Researcher: The target is an Asp23/Gls24 family protein from Pseudonocardiaceae.

Target sequence: MTAGATPDDPGLLAEAIANEVLGHPAVVRLDGGAFGALATHLPGRKVAGVRVTELGEPVEIGVVLRLTGSLPAVTGDLRTRVRAIAGDVPVHVEVTDVDTGEVPSEVDGTAPGTPEQPGKRVG

Starting nanobody: EVQLLESGGGEVQPGGSLRLSCAASGFIFRYALMSWYRQAPGKQREWVSTINMSGETNYAESVKGRFTISRDNAKNTLYLQMSSLRAEDTAVYYCAKPGVVEEGDSIPQDRRYWGQGTLVTVKP

Predicted structure:
Amino acid sequence: MTAGATPDDPGLLAEAIANEVLGHPAVVRLDGGAFGALATHLPGRKVAGVRVTELGEPVEIGVVLRLTGSLPAVTGDLRTRVRAIAGDVPVHVEVTDVDTGEVPSEVDGTAPGTPEQPGKRVG
Amino acid sequence: EVQLLESGGGEVQPGGSLRLSCAASGFIFRYALMSWYRQAPGKQREWVSTINMSGETNYAESVKGRFTISRDNAKNTLYLQMSSLRAEDTAVYYCAKPGVVEEGDSIPQDRRYWGQGTLVTVKP
Repeated sequence: MTAGATPDDPGLLAEAIANEVLGHPAVVRLDGGAFGALATHLPGRKVAGVRVTELGEPVEIGVVLRLTGSLPAVTGDLRTRVRAIAGDVPVHVEVTDVDTGEVPSEVDGTAPGTPEQPGKRVG
Repeated sequence: EVQLLESGGGEVQPGGSLRLSCAASGFIFRYALMSWYRQAPGKQREWVSTINMSGETNYAESVKGRFTISRDNAKNTLYLQMSSLRAEDTAVYYCAKPGVVEEGDSIPQDRRYWGQGTLVTVKP
């Protein structure tokens, strides 16, 4: 149940969720899984790593996370942020990989093609 | 087509201020994660700041307290208010958004849409 600002079709919802998830500091990238099954399919395009079938149904996301602390705390926070957009629905988070590098660094060494996480460098 | 057009760059003295704007079109701006990046001569492009759809902001450590990112969803415009400018802030500043909708095999790991950039020069 949402108050008017929530996208009102599954494709728009999937896009909004993808943007929110990518903005989380612990997320390296979205991941659609082995055969891309974790996706929302749209005419001629798709949103990989976010599956929305119908509004009000469970939402699934696939992510690669940085190992920066408690994975249950990160996945819990991700569910909370996604529910702020999608409403009171179950949110399933599949962590498809964990970047096991050392403590993330905020050097300017954002490499060409750098993953999105603001203020972090990912090797 | 996604289009991002930066403006507001120019020359300033150290300690001065500038406000950059990025006019956006071709996507639903209010849902987008929007960022500023910059590229100094001879250096790689680096992240500066990001704002999400609910207005939550994050900043690179080098600009915290001096730069403020904001958005105006009614005007489809992203802003960067820069103050206390230093010589090391000299760079071309780019507005950016991630590509979360794929055509083909791209994963949203490296796909971005960029503007043309606006040059900020802080005199030595």

Modeller: All structures and binding outcomes here are computed predictions, not measurements.

Researcher: Numbering each chain sequentially, what does Arg112Leu in the binder's CDR3 do?

Modeller: Computed binding goes down sharply. Arg112 only grazes the target's Thr114, which does not explain so large a loss. The leucine variant has no reliable pose, so its contacts are unknown. The starting nanobody remains the working design, the one each step builds on.

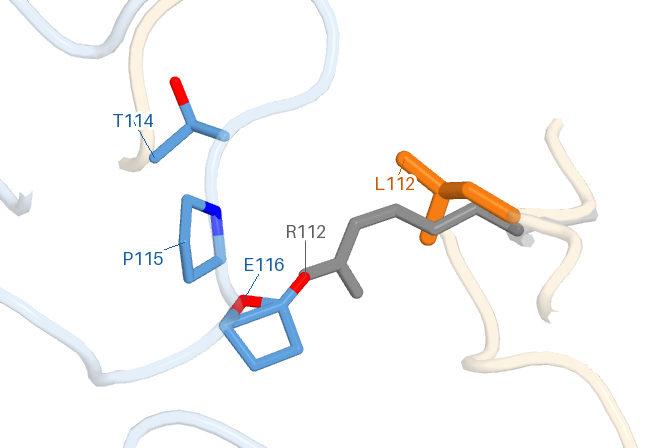
Arg112Leu near target Thr114, Pro115 and Glu116, with the old side chain gray, the new one orange and target residues blue. These views use one predicted model apiece and draw its polar contacts as dashes; only those that persist from model to model count as bonds in the text.

Researcher: What about Val101Gln, also in CDR3?

Modeller: It sends computed binding far down. Val101 rests against the target's Glu15 and Arg45, probably using the hydrocarbon portions of their side chains. Longer, polar glutamine may fit that surface poorly. Valine stays.

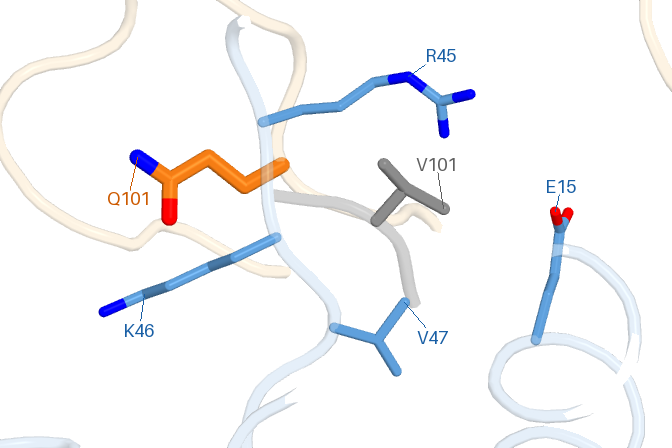
Val101Gln laid onto the earlier pose, beside target Glu15, Arg45, Lys46 and Val47.

Researcher: And Asn52His/Gln109Tyr, spanning CDR2 and CDR3?

Modeller: Computed binding drops steeply, and neither mutation is kept. Asn52 lightly touches the target's Glu20, while Gln109 has no lasting contact. Both replacements add bulky rings, but the variant cannot be placed with confidence, and either could be responsible.

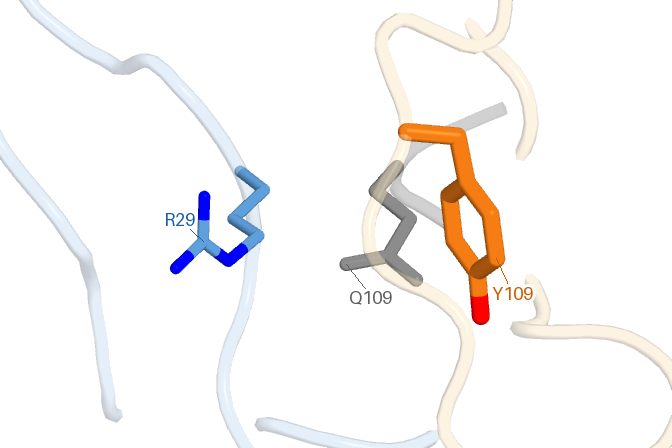
Gln109Tyr with target Arg29.

Researcher: How does Tyr31Phe/Ala32Ser in CDR1 fare?

Modeller: Computed binding goes a long way down, so the pair is set aside. Tyr31 lies against the target's Pro7 and Ala16 and makes a backbone hydrogen bond to its Asn19, which the binder's Ala32 brushes. One mutation removes a hydroxyl and the other adds one; this step cannot separate their effects.

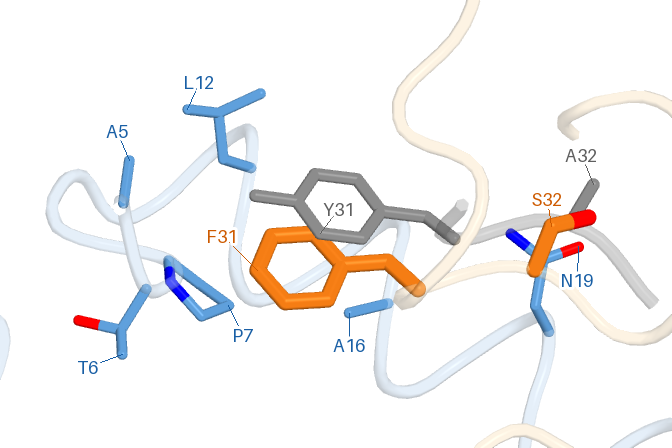
Tyr31Phe/Ala32Ser with target Pro7, Leu12, Ala16 and Asn19.

Researcher: What happens with Val100Thr in CDR3?

Modeller: Computed binding goes down, and valine is retained. It sits on Glu15, Ala18 and Asn19 of a target helix. Threonine has nearly the same shape but trades a methyl for a hydroxyl, and the pose becomes uncertain, suggesting that this spot prefers a nonpolar group.

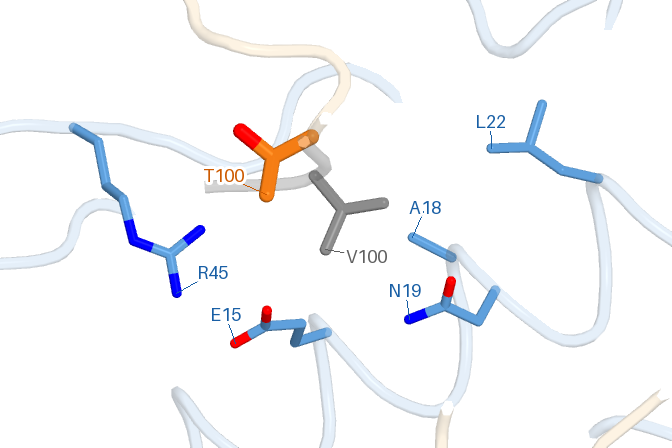
Val100Thr with target Glu15, Ala18, Asn19 and Leu22.

Researcher: And Asn52Lys alone, in CDR2?

Modeller: That takes computed binding down heavily, so Asn52 stays. Its slight contact with the target's Glu20 might seem to invite a positive charge, yet lysine yields no dependable pose. There may be too little room for a long side chain.

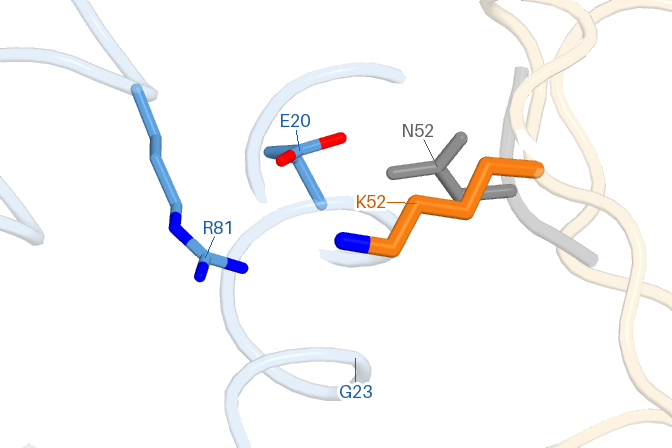
Asn52Lys with target Glu20, Gly23 and Arg81.

Researcher: What does Glu103Thr do in CDR3?

Modeller: Computed binding goes up sharply. Glu103 lies against the target's Arg45, whereas Thr103 only skims that residue and the adjacent Gly44, and the binder shifts. Lighter contact does not itself explain the gain, though a shorter, neutral side chain may let the loop settle better. This becomes the working design.

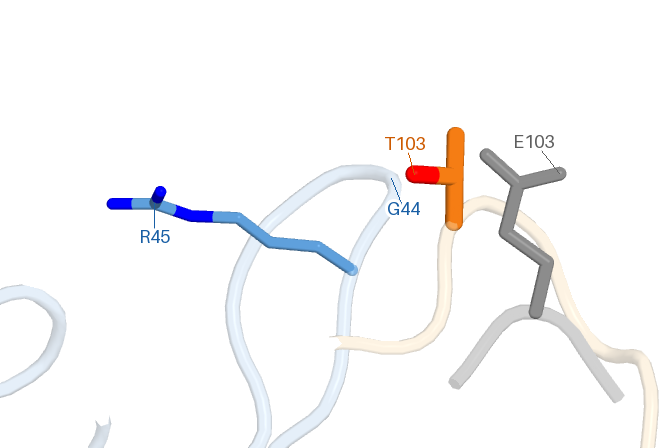
Glu103Thr with target Gly44 and Arg45.

Researcher: How about Arg30Leu/Pro108Thr, in CDR1 and CDR3?

Modeller: Computed binding falls far below the working design's, and both are discarded. Neither original residue touches the target consistently, and the variant's pose is unresolved, so contacts offer no explanation. Losing a surface charge or proline's rigidity might alter the loops.

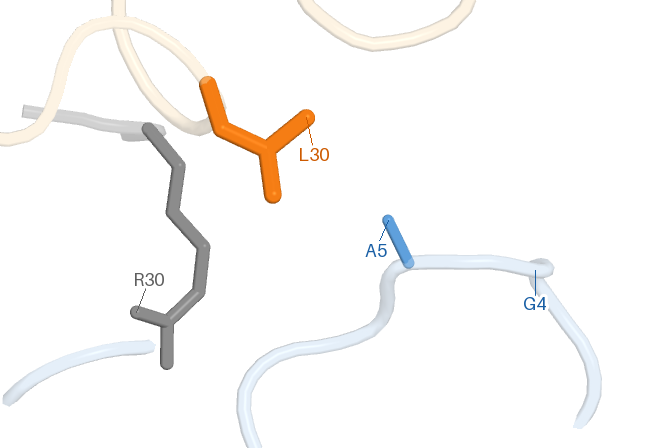
Arg30Leu with target Gly4 and Ala5.

Researcher: And the CDR2 charge reversal, Glu56Arg?

Modeller: Computed binding goes up. Glu56 forms a salt bridge with the target's Arg81 in the starting design but hardly reaches it in the working design. In a shifted pose, Arg56 lies against Arg81 despite their like charges. Arginines can stack their flat ends, which may offset some repulsion. Arg56 is carried forward with Thr103.

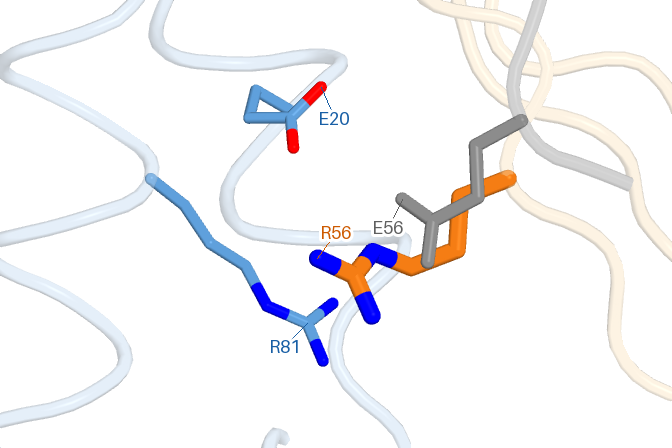
Glu56Arg with target Glu20 and Arg81.

Researcher: What comes of Leu33Ile in CDR1?

Modeller: A large fall in computed binding. Leu33 nestles against the target's Asn19, Leu22 and Gly23, with a backbone hydrogen bond to Asn19. Isoleucine is similarly hydrophobic but branches nearer the backbone, which may spoil that fit. Leucine stays.

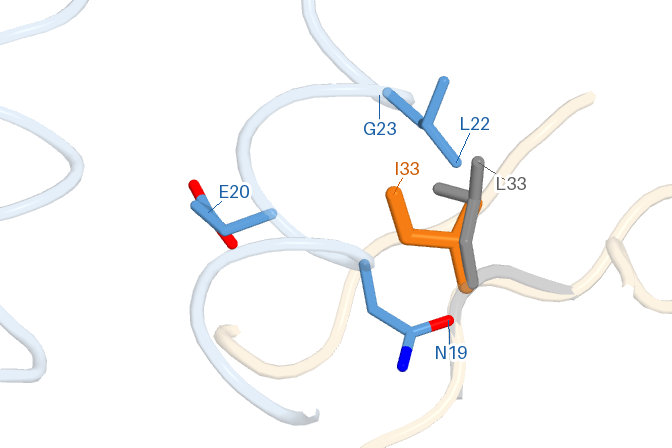
Leu33Ile laid onto the earlier pose, with target Asn19, Glu20, Leu22 and Gly23.

Researcher: And Leu33Lys?

Modeller: Computed binding again goes far down, and the mutation is dropped. No trustworthy pose emerges, but lysine would presumably bring a charge to where leucine covers the target's Leu22 and Gly23, and shielding a charge from water is costly.

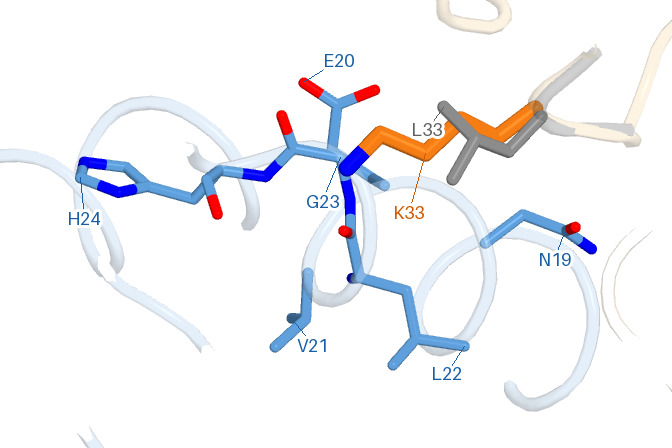
Leu33Lys laid onto the earlier pose, with target residues Asn19 through His24.

Researcher: What about Leu33Thr?

Modeller: Down goes computed binding, by a wide margin. Threonine is smaller, polar and branched near the backbone, so it may not cover leucine's patch on the helix. Together, these replacements suggest that both shape and hydrophobicity matter, and the working design keeps Leu33.

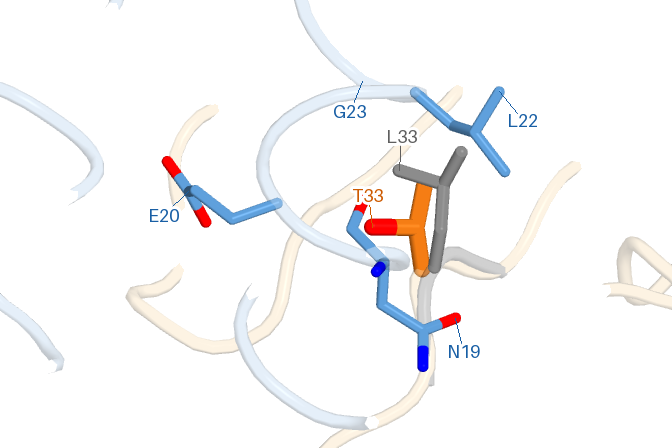
Leu33Thr laid onto the earlier pose, with target Asn19, Glu20, Leu22 and Gly23.

Researcher: How does Ile28Leu/Glu102Arg, in CDR1 and CDR3, compare?

Modeller: Computed binding is much lower, so neither is adopted. Ile28 just brushes the target's Leu12 and Glu15. Glu102 rests on Lys46 of a target strand, with a hydrogen bond between their backbones. Arginine might repel that lysine, but without a firm pose or separate variants, the blame cannot be assigned.

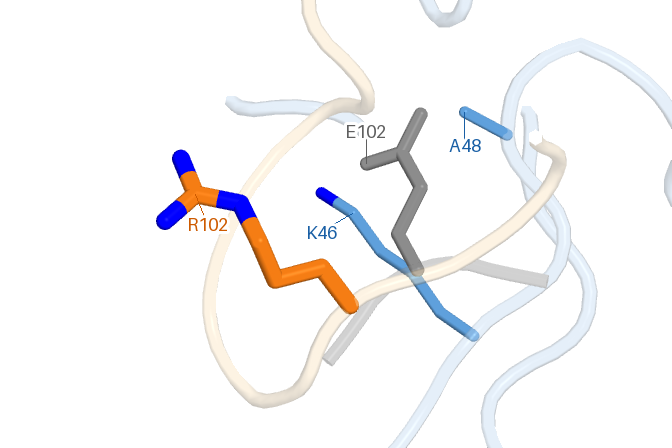
Glu102Arg laid onto the earlier pose, with target Lys46 and Ala48.

Researcher: And Met53Lys in CDR2?

Modeller: It pulls computed binding down steeply. Met53 contacts the target's Ala16 and Ile85, both nonpolar. Lysine has a similar reach, but its charged tip probably suits those neighbours poorly. Methionine remains.

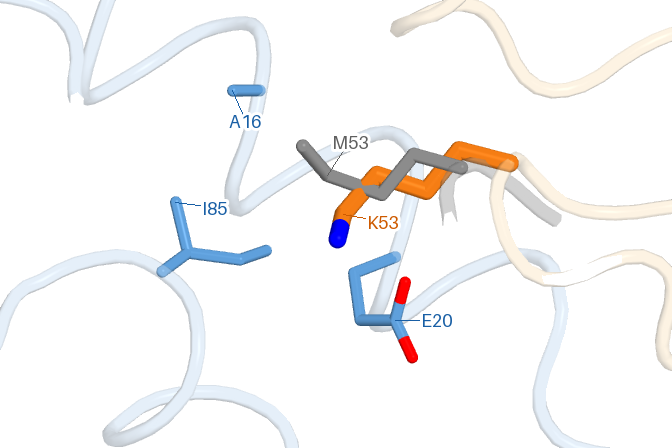
Met53Lys with target Ala16, Glu20 and Ile85.

Researcher: What does Pro98Ile do, near the start of CDR3?

Modeller: Computed binding goes down greatly, so proline stays. Pro98 presses against the target's Leu22, while the isoleucine variant has no clear placement. Hydrophobicity alone seems insufficient; proline's compact ring may both fit here and hold the loop in shape.

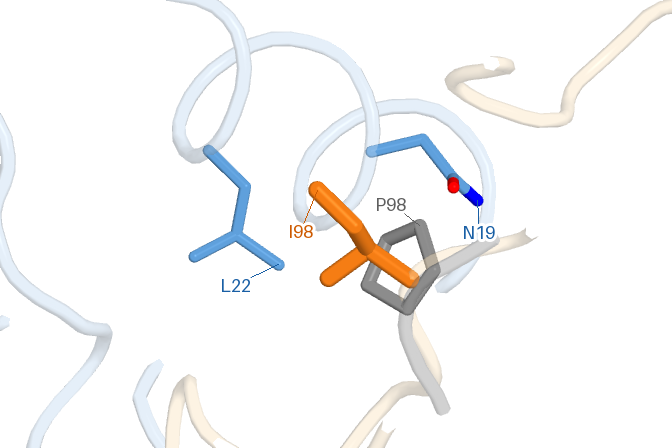
Pro98Ile laid onto the earlier pose, with target Asn19 and Leu22.

Researcher: What about Thr50His/Asn52Thr in CDR2?

Modeller: The pair moves computed binding up. Thr50 has no stable contact, whereas the longer His50 touches the target's Gly23 and hydrogen-bonds to its backbone. Thr52 also meets Gly23, giving up the hydrogen bond Asn52 makes to the target's Glu20 in the working design. The pose shifts, and the binder's Met53 leaves the target's Ala16. Closer contact with glycine's accessible backbone may outweigh those losses, though neither mutation can be credited alone. Both join the working design.

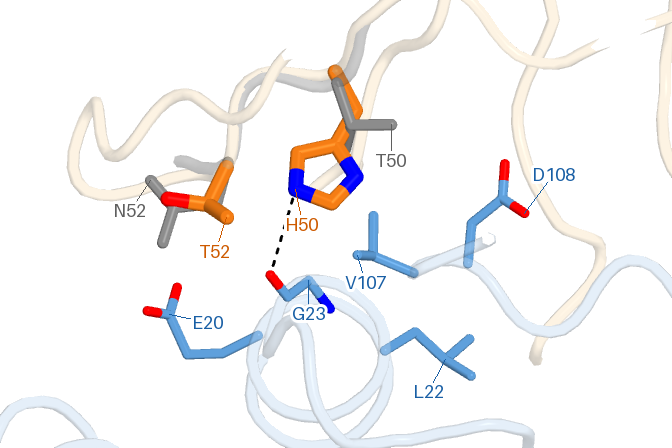
Thr50His/Asn52Thr with the old binder laid onto the new pose, near target Glu20, Leu22 and Gly23.

Researcher: And Glu102Trp in CDR3?

Modeller: Computed binding holds about level. The pose moves, and tryptophan loses glutamate's packing against the target's Lys46 but preserves the hydrogen bond between backbones. That bond may matter more than the packing. The working design keeps Glu102.

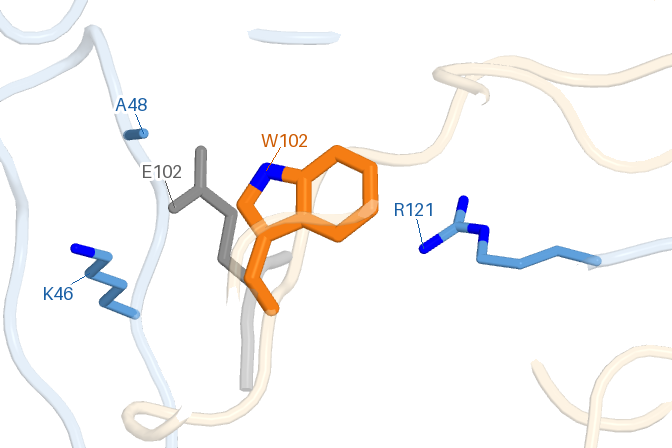
Glu102Trp with target Lys46, Ala48 and Arg121.

Researcher: What happens with Asp110Thr, in the same loop?

Modeller: There is little change in computed binding. Although the pose shifts, neither residue makes steady contact with the target, so this charge seems to contribute little. Asp110 stays.

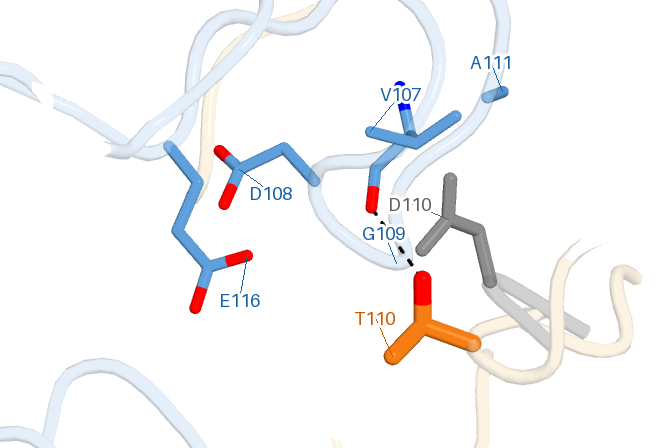
Asp110Thr with target Val107, Asp108, Ala111 and Glu116.

Researcher: Which design is best overall?

Modeller: The one carrying Thr50His/Asn52Thr/Glu56Arg/Glu103Thr. Its computed binding is far above the start's, and its interface is predicted with confidence.

Final sequence: EVQLLESGGGEVQPGGSLRLSCAASGFIFRYALMSWYRQAPGKQREWVSHITMSGRTNYAESVKGRFTISRDNAKNTLYLQMSSLRAEDTAVYYCAKPGVVETGDSIPQDRRYWGQGTLVTVKP

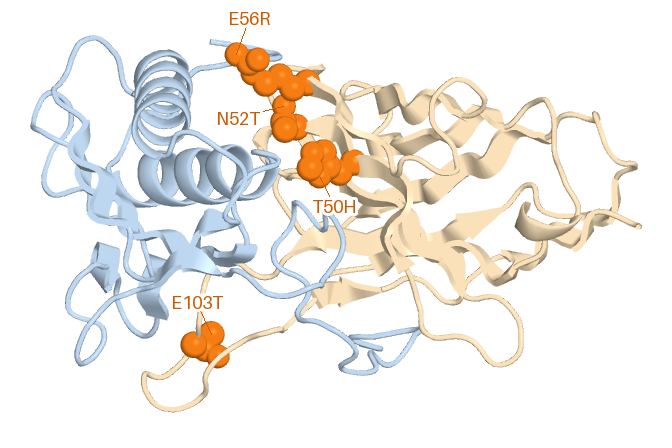
The whole final complex, with the target pale blue, the binder pale orange and side chains that differ from the start as orange spheres.

Researcher: So what does this target want from a binder?

Modeller: The predictions favor closely fitting, largely nonpolar side chains along the target helix from Leu12 to Gly23. The binder supplies an aromatic ring at Tyr31, leucine's particular shape at Leu33, a rigid Pro98, and compact Val100 and Val101. Backbone hydrogen bonds tie Tyr31 and Leu33 to the target's Asn19, and Glu102 to its Lys46.

In CDR2 they favor polar partners. His50 and Asn58 hydrogen-bond to the backbone of the target's Gly23, with a small Thr52 alongside. The target's Glu20 takes a hydrogen bond from Ser54 and a salt bridge from Arg56. In CDR3, short, neutral threonine is preferred to glutamate at position 103.

The predictions argue against lysine at binder positions 33, 52 and 53, polar replacements for the two valines, and reshaping Leu33 or Pro98. They also favor keeping Arg112 over leucine, so a residue with little target contact is not necessarily free to change.